User: The target is a hemerythrin domain-containing protein from a Candidatus Woesearchaeota archaeon.

Target sequence: MDLIQQLKQEHIEILRLFEGMDLRLLKETIITHLELENNLLYPALAKCKEKEPKELSLKFSKEMIGISKKTLVFFGKYEKINVLKLRKDVEFNKGLAERIMEIKKRFAIEESILFPAYEKYVRG

Starting binder sequence: QISQSERIILYYLLRLFKRLLRAANDDDDDDEYFDKLFDRFDNKVKGNKELSKFFKKFRKLYKKKGNRKAVVRRFLRFIRRRLAR

The two are predicted to dock like this:
Amino acid sequence: MDLIQQLKQEHIEILRLFEGMDLRLLKETIITHLELENNLLYPALAKCKEKEPKELSLKFSKEMIGISKKTLVFFGKYEKINVLKLRKDVEFNKGLAERIMEIKKRFAIEESILFPAYEKYVRG
Amino acid sequence: QISQSERIILYYLLRLFKRLLRAANDDDDDDEYFDKLFDRFDNKVKGNKELSKFFKKFRKLYKKKGNRKAVVRRFLRFIRRRLAR
């Protein structure tokens, strides 16, 4: 399985895990996903001769720093709290919905812009 | 030199072992949670025969509950050396 296929599968897995309330597994899955992007995806785009993949790598990696910080802080706050309490916690559920929306939006942009750029400029 | 598919698996294992080392340092002994995590990682290593054997050996040693910290450090060192190539 190539890198883009693996990252797309991880997008599906992550979104499914948001529904399952296993916040510890969800957090680890997101961190591993980000490490693949940071160590394999962004560096490959940054090494291209063309300007476009370099600019996409810089823009997307900078934006992901902010998204990942907010997401990891959110999970750090709640990951050890009893699930039954979390289901009833208004602030948690509001924050979770916000994280899901932001991550869904980011994944869609990655699949429509970033991943095709990798396929075009890195894979050829 | 390692393939992209092997490198992907090595990054999965790197993250897992870093997490387990932190858990050992914090005396976090949630065996049920880690068993679920290990089952997911069995699927991630499946396409690589060498790393599948490596992960099975890790699981056996980790289950014995001897010196988990030392077991995790040993296996983490292997992953780091492989990625440094």

Expert: All structures and binding outcomes here are computed predictions, not measurements.

User: The first design is I8S. Binder Ile8, in helix 1, packs against target Leu3 and Leu36. How would you characterise the impact on the bound state?

Expert: The bound state is predicted to be strongly destabilised, and no reliable pose emerges. A small, polar serine probably leaves the two leucines without a hydrophobic partner.

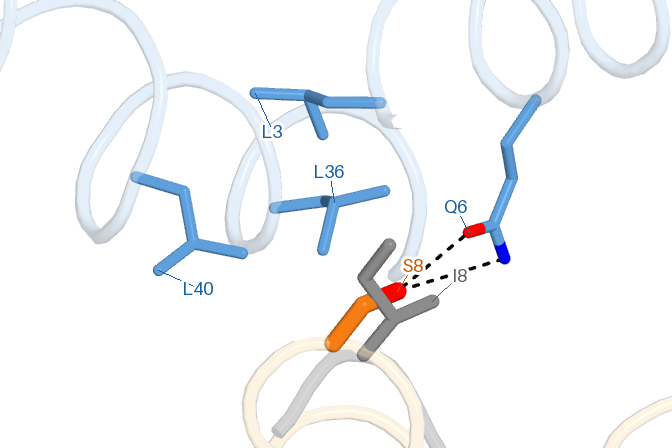
Binder substitution I8S near target Leu3 and Leu36, with the old side chain gray, the new one orange and target residues blue. Dashes in these pictures mark polar contacts in a single prediction; the text counts only contacts that most of the models share.

User: I8F puts an aromatic ring against those same leucines. Describe the predicted binding consequence.

Expert: Decline. The placement is again uncertain. Phenylalanine is hydrophobic, so its bulk or flat shape may be the difficulty.

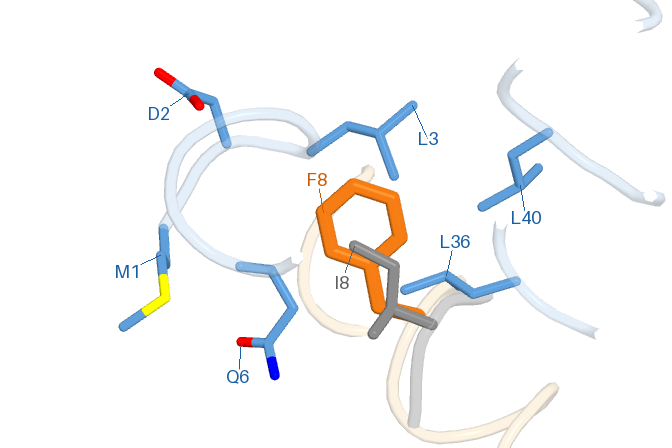
I8F with target Leu3, Leu36 and their neighbours.

User: Binder Tyr33, in helix 2, rests on target Arg24 and hydrogen-bonds to the backbone of Arg24 and Leu25. Is Y33R a poorer binder than the parent sequence?

Expert: Yes, a much poorer one by prediction, with no dependable pose. The substitution removes a ring and plausibly brings a positive charge too close to target Arg24.

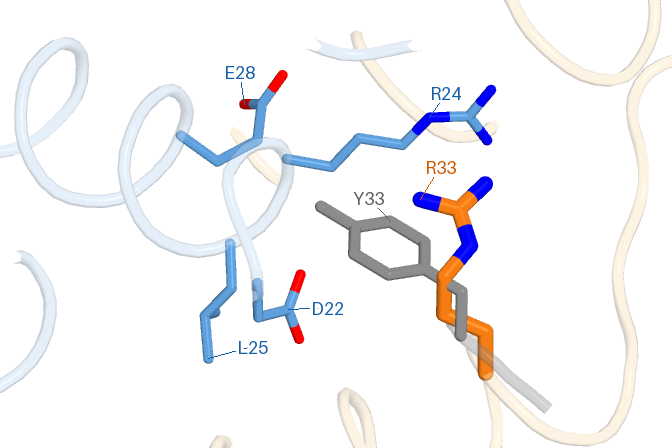
Y33R with target Asp22, Arg24, Leu25 and Glu28.

User: Binder Lys36, in helix 2, forms a salt bridge with target Asp22. Any binding penalty from K36N?

Expert: Yes, a predicted penalty, and the binder's position becomes unclear. Asparagine is shorter and neutral, so the likely cost is the lost charge pair.

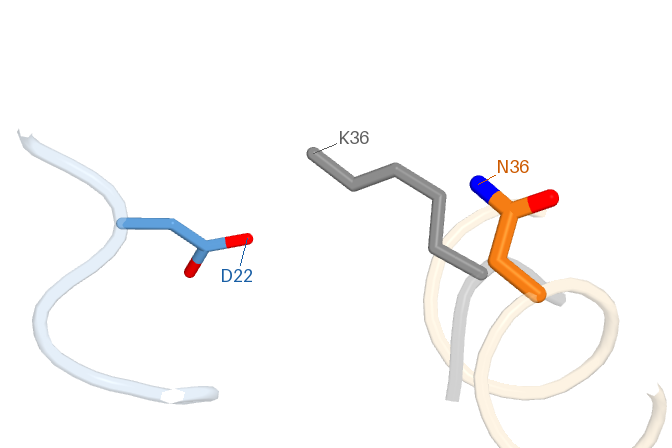
K36N with target Asp22.

User: Binder Arg40, in helix 2, makes a salt bridge with target Glu13 and lies against Leu25. Would ordering R40I give me a better binder than I have now?

Expert: Yes, a far better one in the predictions, and it becomes the parent sequence. Ile40 gives up the salt bridge but stays on target Leu25. Binder Leu37 now packs against target Leu25 and Glu28, and binder Arg15 gains a salt bridge to target Glu35, while binder Gln4 loses its hydrogen bond to the target's Leu3 backbone. A compact hydrophobic side chain probably suits Leu25 better and lets helix 2 settle against it.

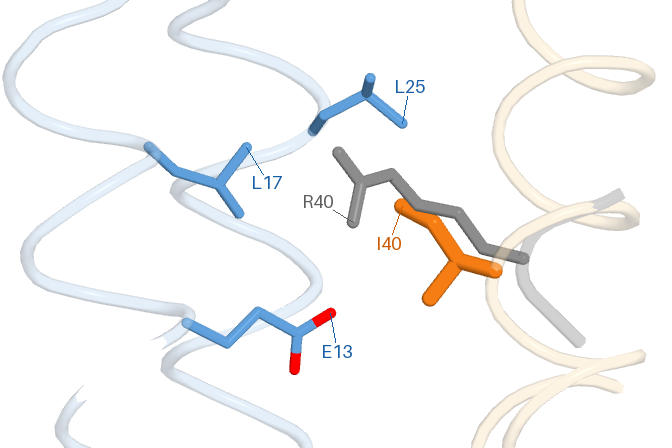
R40I with target Glu13, Leu17 and Leu25.

User: In this parent sequence, binder Tyr33 packs against target Arg24 and Leu25. What does Y33E do to the bound state?

Expert: It is predicted to be greatly destabilised, with no trustworthy pose. Glutamate could in principle pair with Arg24, yet both charges fare badly here, which suggests that the ring's packing matters more.

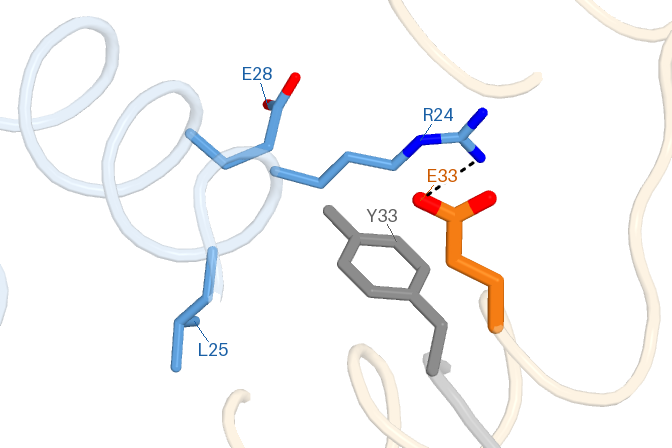
Y33E with target Arg24, Leu25 and Glu28.

User: Binder Arg15, in helix 1, forms salt bridges with target Glu28 and Glu35 and packs against Ile31, Thr32 and Glu35. What is the predicted binding consequence of R15K?

Expert: Decline, and a steep one. The complex has no well-defined arrangement. Lysine keeps the charge, but it probably cannot span two glutamates as arginine's broad guanidinium group does.

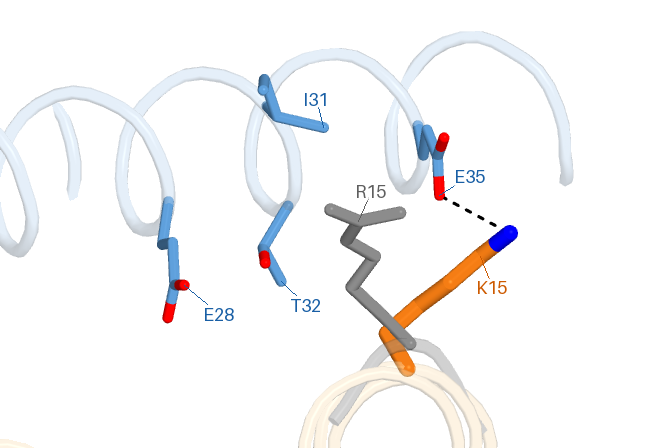
R15K with target Glu28, Ile31, Thr32 and Glu35.

User: Binder Tyr11, in helix 1, lies against target Asn39 and Leu40. Does Y11A bind more poorly than the parent sequence?

Expert: Yes, it is modelled as a poorer binder. Ala11 only grazes target Leu36. A methyl group seems too small to cover the surface that the ring covers.

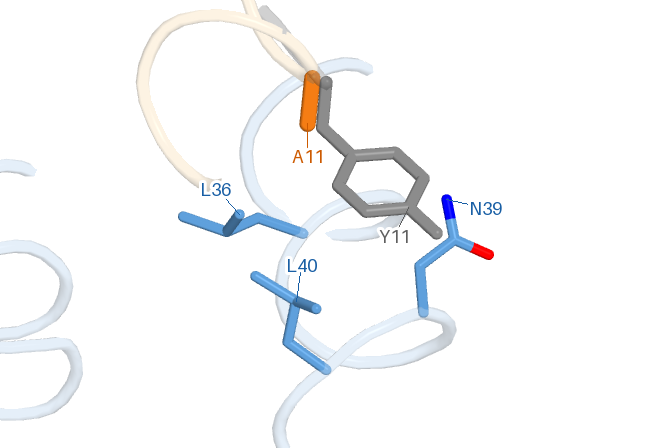
Y11A with target Leu36, Asn39 and Leu40.

User: Binder Lys44, in helix 2, forms salt bridges with target Glu10 and Glu13. Is there a binding penalty from K44I?

Expert: Yes, a large predicted penalty, and no convincing pose. Unlike binder position 40, this one has only acidic partners, so isoleucine likely removes two charge pairs with no hydrophobic contact to compensate.

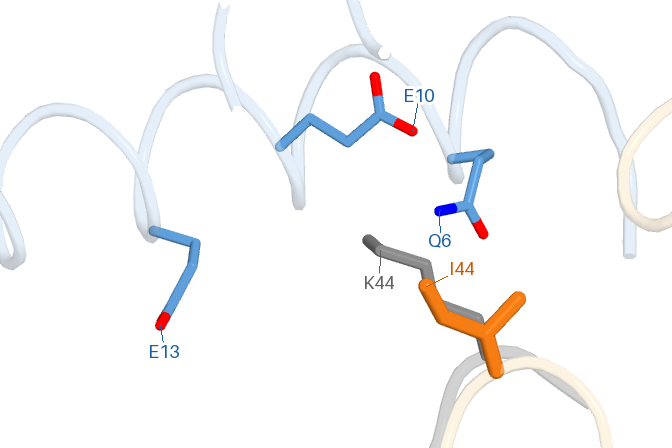
K44I with target Gln6, Glu10 and Glu13.

User: Binder Ile8 still sits against target Leu3 and Leu36. Would ordering I8F, now alongside R40I, give me a better binder?

Expert: No, a far worse one is predicted, again without a settled pose. Phenylalanine loses in both backgrounds, which supports the idea that these leucines favor a branched aliphatic partner of moderate size.

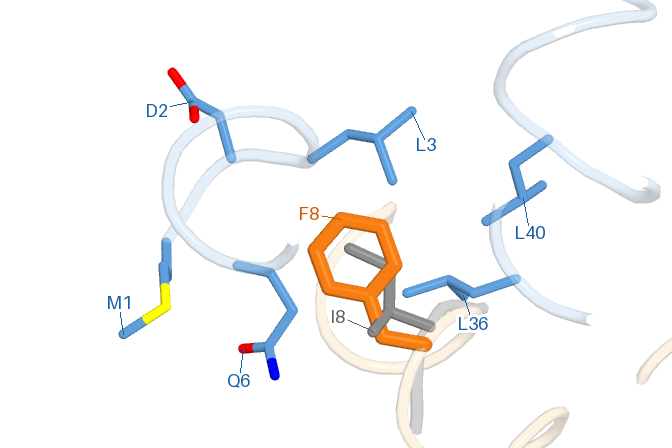
I8F with target Leu3, Leu36 and the surrounding residues.

User: Binder Asp30, in the loop between helices 1 and 2, makes a salt bridge with target Arg24. How would you characterise the impact of D30Y on the bound state?

Expert: The modelled bound state is strongly destabilised. Tyr30 finds no lasting contact with the target. Binder Arg15 also loses its salt bridge to target Glu35, and binder Arg19 is no longer close to the like charge of target Arg24. Even that relief does not compensate, so the aspartate probably helps anchor the loop.

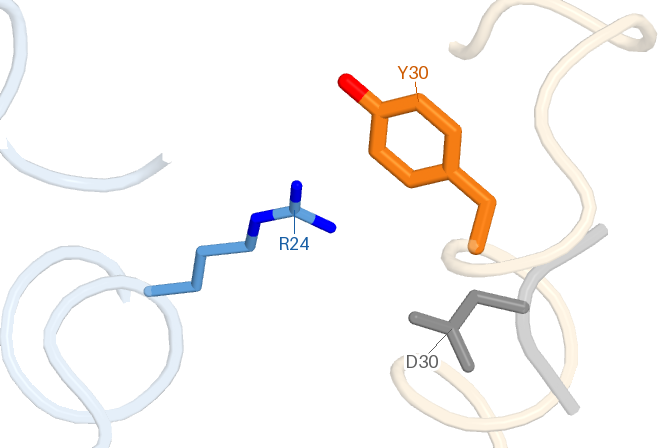
D30Y with target Arg24.

User: Binder Tyr12, in helix 1, hydrogen-bonds to target Gln6 and Glu10 and packs against both, plus Thr32 and Leu36. Give me a verdict on the predicted effect of Y12D on binding.

Expert: Decline. It is a large one, and no credible pose remains. Aspartate is probably too short to replace the ring's packing, and it brings a negative charge toward target Glu10.

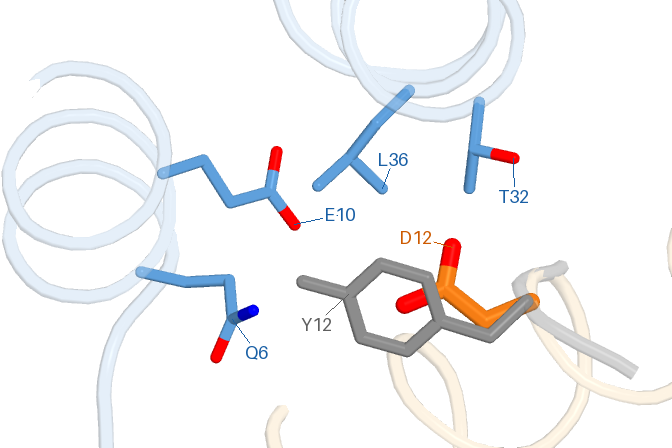
Y12D with target Gln6, Glu10, Thr32 and Leu36.

User: Binder Asp28, another loop residue, also forms a salt bridge with target Arg24. Is D28Y a poorer binder than the parent sequence?

Expert: Yes, it is predicted to be far poorer. Tyr28 hydrogen-bonds to Arg24, but that neutral contact appears to be a weak replacement for a charge pair. Elsewhere, binder Arg15 loses its bridge to target Glu35 and binder Leu37 comes off target Leu25, suggesting that the loop helps position both helices.

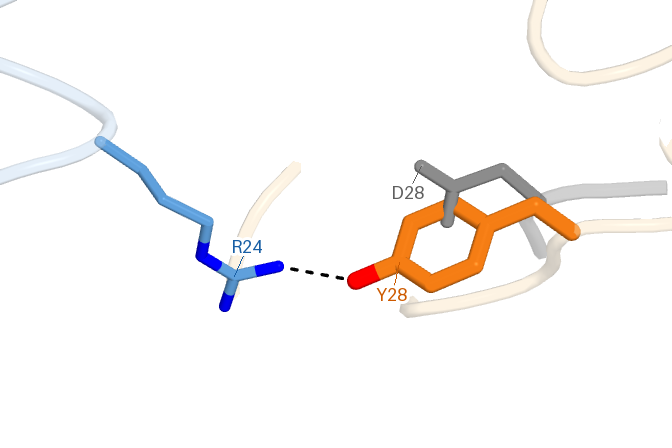
D28Y with target Arg24.

User: Binder Arg15 bridges target Glu28 and Glu35 while lying against Ile31 and Thr32. Any binding penalty from R15L?

Expert: Yes, a penalty is predicted. Leu15 touches only target Glu35, and both salt bridges go. Binder Ile8 trades target Leu36 for Asp2, and binder Tyr11 gains packing on target Leu36 and a hydrogen bond to Asn39. Binder Arg7 leaves target Leu40, and binder Leu37 leaves target Glu28. Helix 1 seems to shift without making up for the lost bridges.

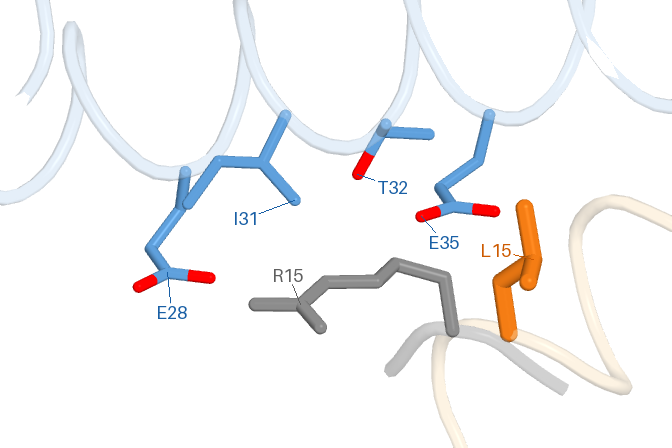
R15L with target Glu28, Ile31, Thr32 and Glu35.

User: R15Q puts a neutral, polar side chain between those same target glutamates. Would ordering it get me a better binder?

Expert: No, a much worse binder is expected. Gln15 keeps the packing against target Ile31, Thr32 and Glu35 but forms neither salt bridge. Taken with the lysine design, this suggests that neither packing nor positive charge is enough alone, and that arginine works by supplying both in a suitable shape.

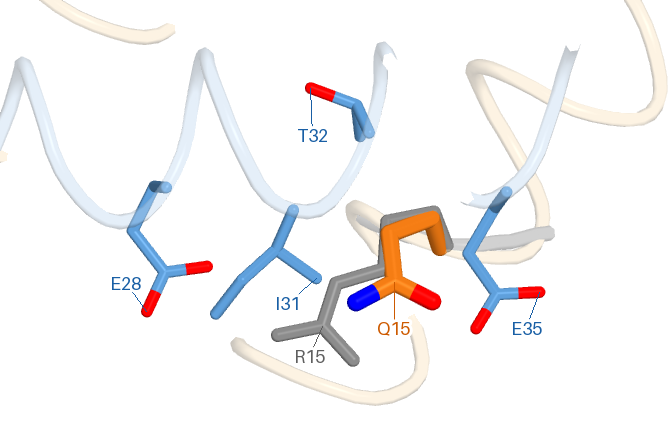
R15Q with target Glu28, Ile31, Thr32 and Glu35.

User: Binder Arg7, in helix 1, packs against target Leu40. How does R7K affect the bound state?

Expert: The bound state is predicted to be stabilised, and this design becomes the parent sequence, carrying R7K+R40I. Lys7 rests on the same leucine, so the contacts do not explain the gain. With no salt bridge to the target here, lysine's aliphatic stem may be all that the contact needs.

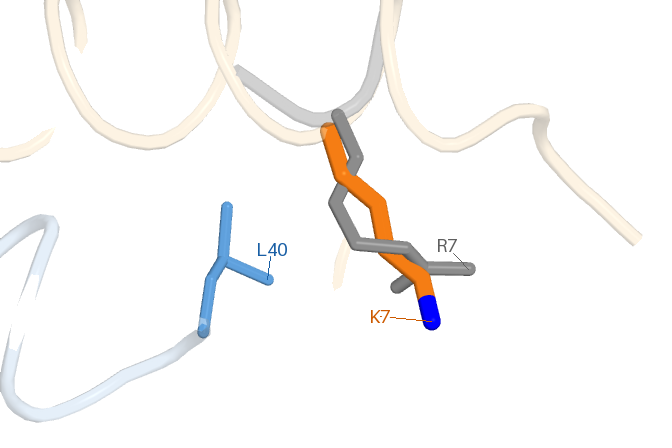
R7K with target Leu40.

User: Binder Tyr33 now packs against target Arg24 and Leu25 and hydrogen-bonds to the Arg24 backbone. Describe the predicted binding consequence of Y33H.

Expert: Improvement. Y33H joins the parent sequence. His33 stays against target Arg24 but gives up the hydrogen bond and the Leu25 contact. Binder Lys36 now packs against target Leu25, while binder Ser5 loses a contact with target Met1. Histidine keeps the flat ring that arginine and glutamate lack, and its smaller size may make room for Lys36, though the contacts leave the reason uncertain.

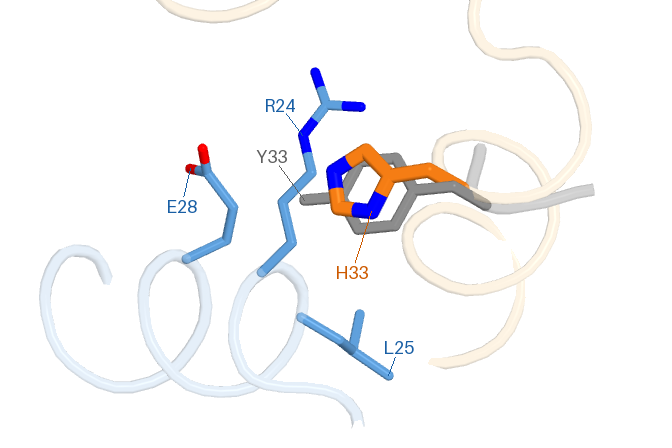
Y33H with target Arg24, Leu25 and Glu28.

User: In this parent sequence, binder Arg15 keeps its salt bridges to target Glu28 and Glu35 and its packing on Ile31, Thr32 and Glu35. Is R15Q a poorer binder here?

Expert: Yes, a poorer binder by prediction. Gln15 packs only against target Glu35. Binder His33 gains a hydrogen bond to target Arg24 and a contact with Leu25, but these apparently cannot offset the missing salt bridges. The parent sequence stays.

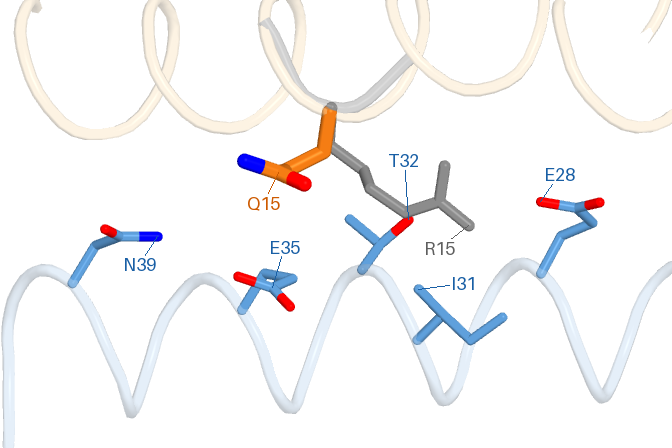
R15Q with target Glu28, Ile31, Thr32, Glu35 and Asn39.

User: Which design is best overall, and what does this target want from a binder?

Expert: The best is R7K+Y33H+R40I, predicted to bind far better than the starting design, with a confidently modelled interface.

Final binder sequence: QISQSEKIILYYLLRLFKRLLRAANDDDDDDEHFDKLFDIFDNKVKGNKELSKFFKKFRKLYKKKGNRKAVVRRFLRFIRRRLAR

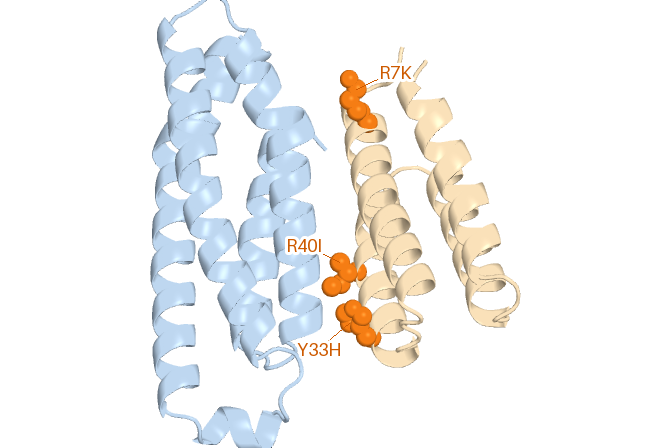
The whole final complex, with the target pale blue, the binder pale orange and the side chains that differ from the start as orange spheres.

On binder helix 1, the predictions favor a branched hydrophobic Ile8 against target Leu3 and Leu36, a large ring at Tyr11 over target Asn39 and Leu40, and Tyr12 both packing and hydrogen-bonding at target Gln6 and Glu10. Binder position 15 calls for arginine to bridge target Glu28 and Glu35, while lysine is preferred at binder position 7, against target Leu40.

In the binder's loop, they favor acidic Asp28 and Asp30 around target Arg24. On helix 2, they favor a compact ring, His33, against that same arginine, and hydrophobic Ile40 beside Leu37 on target Leu25. Binder Lys36 and Lys44 supply positive charge for target Asp22 and for Glu10 and Glu13, respectively.

In the binder, the predictions argue against serine or phenylalanine at position 8, shrinking the rings at 11 or 12 to short side chains, arginine or glutamate at 33, and even lysine at 15. They also disfavor neutralising positions 15, 28, 30, 36 or 44. The one salt bridge they favor giving up is at binder position 40, where a hydrophobic side chain has a target leucine to pack against.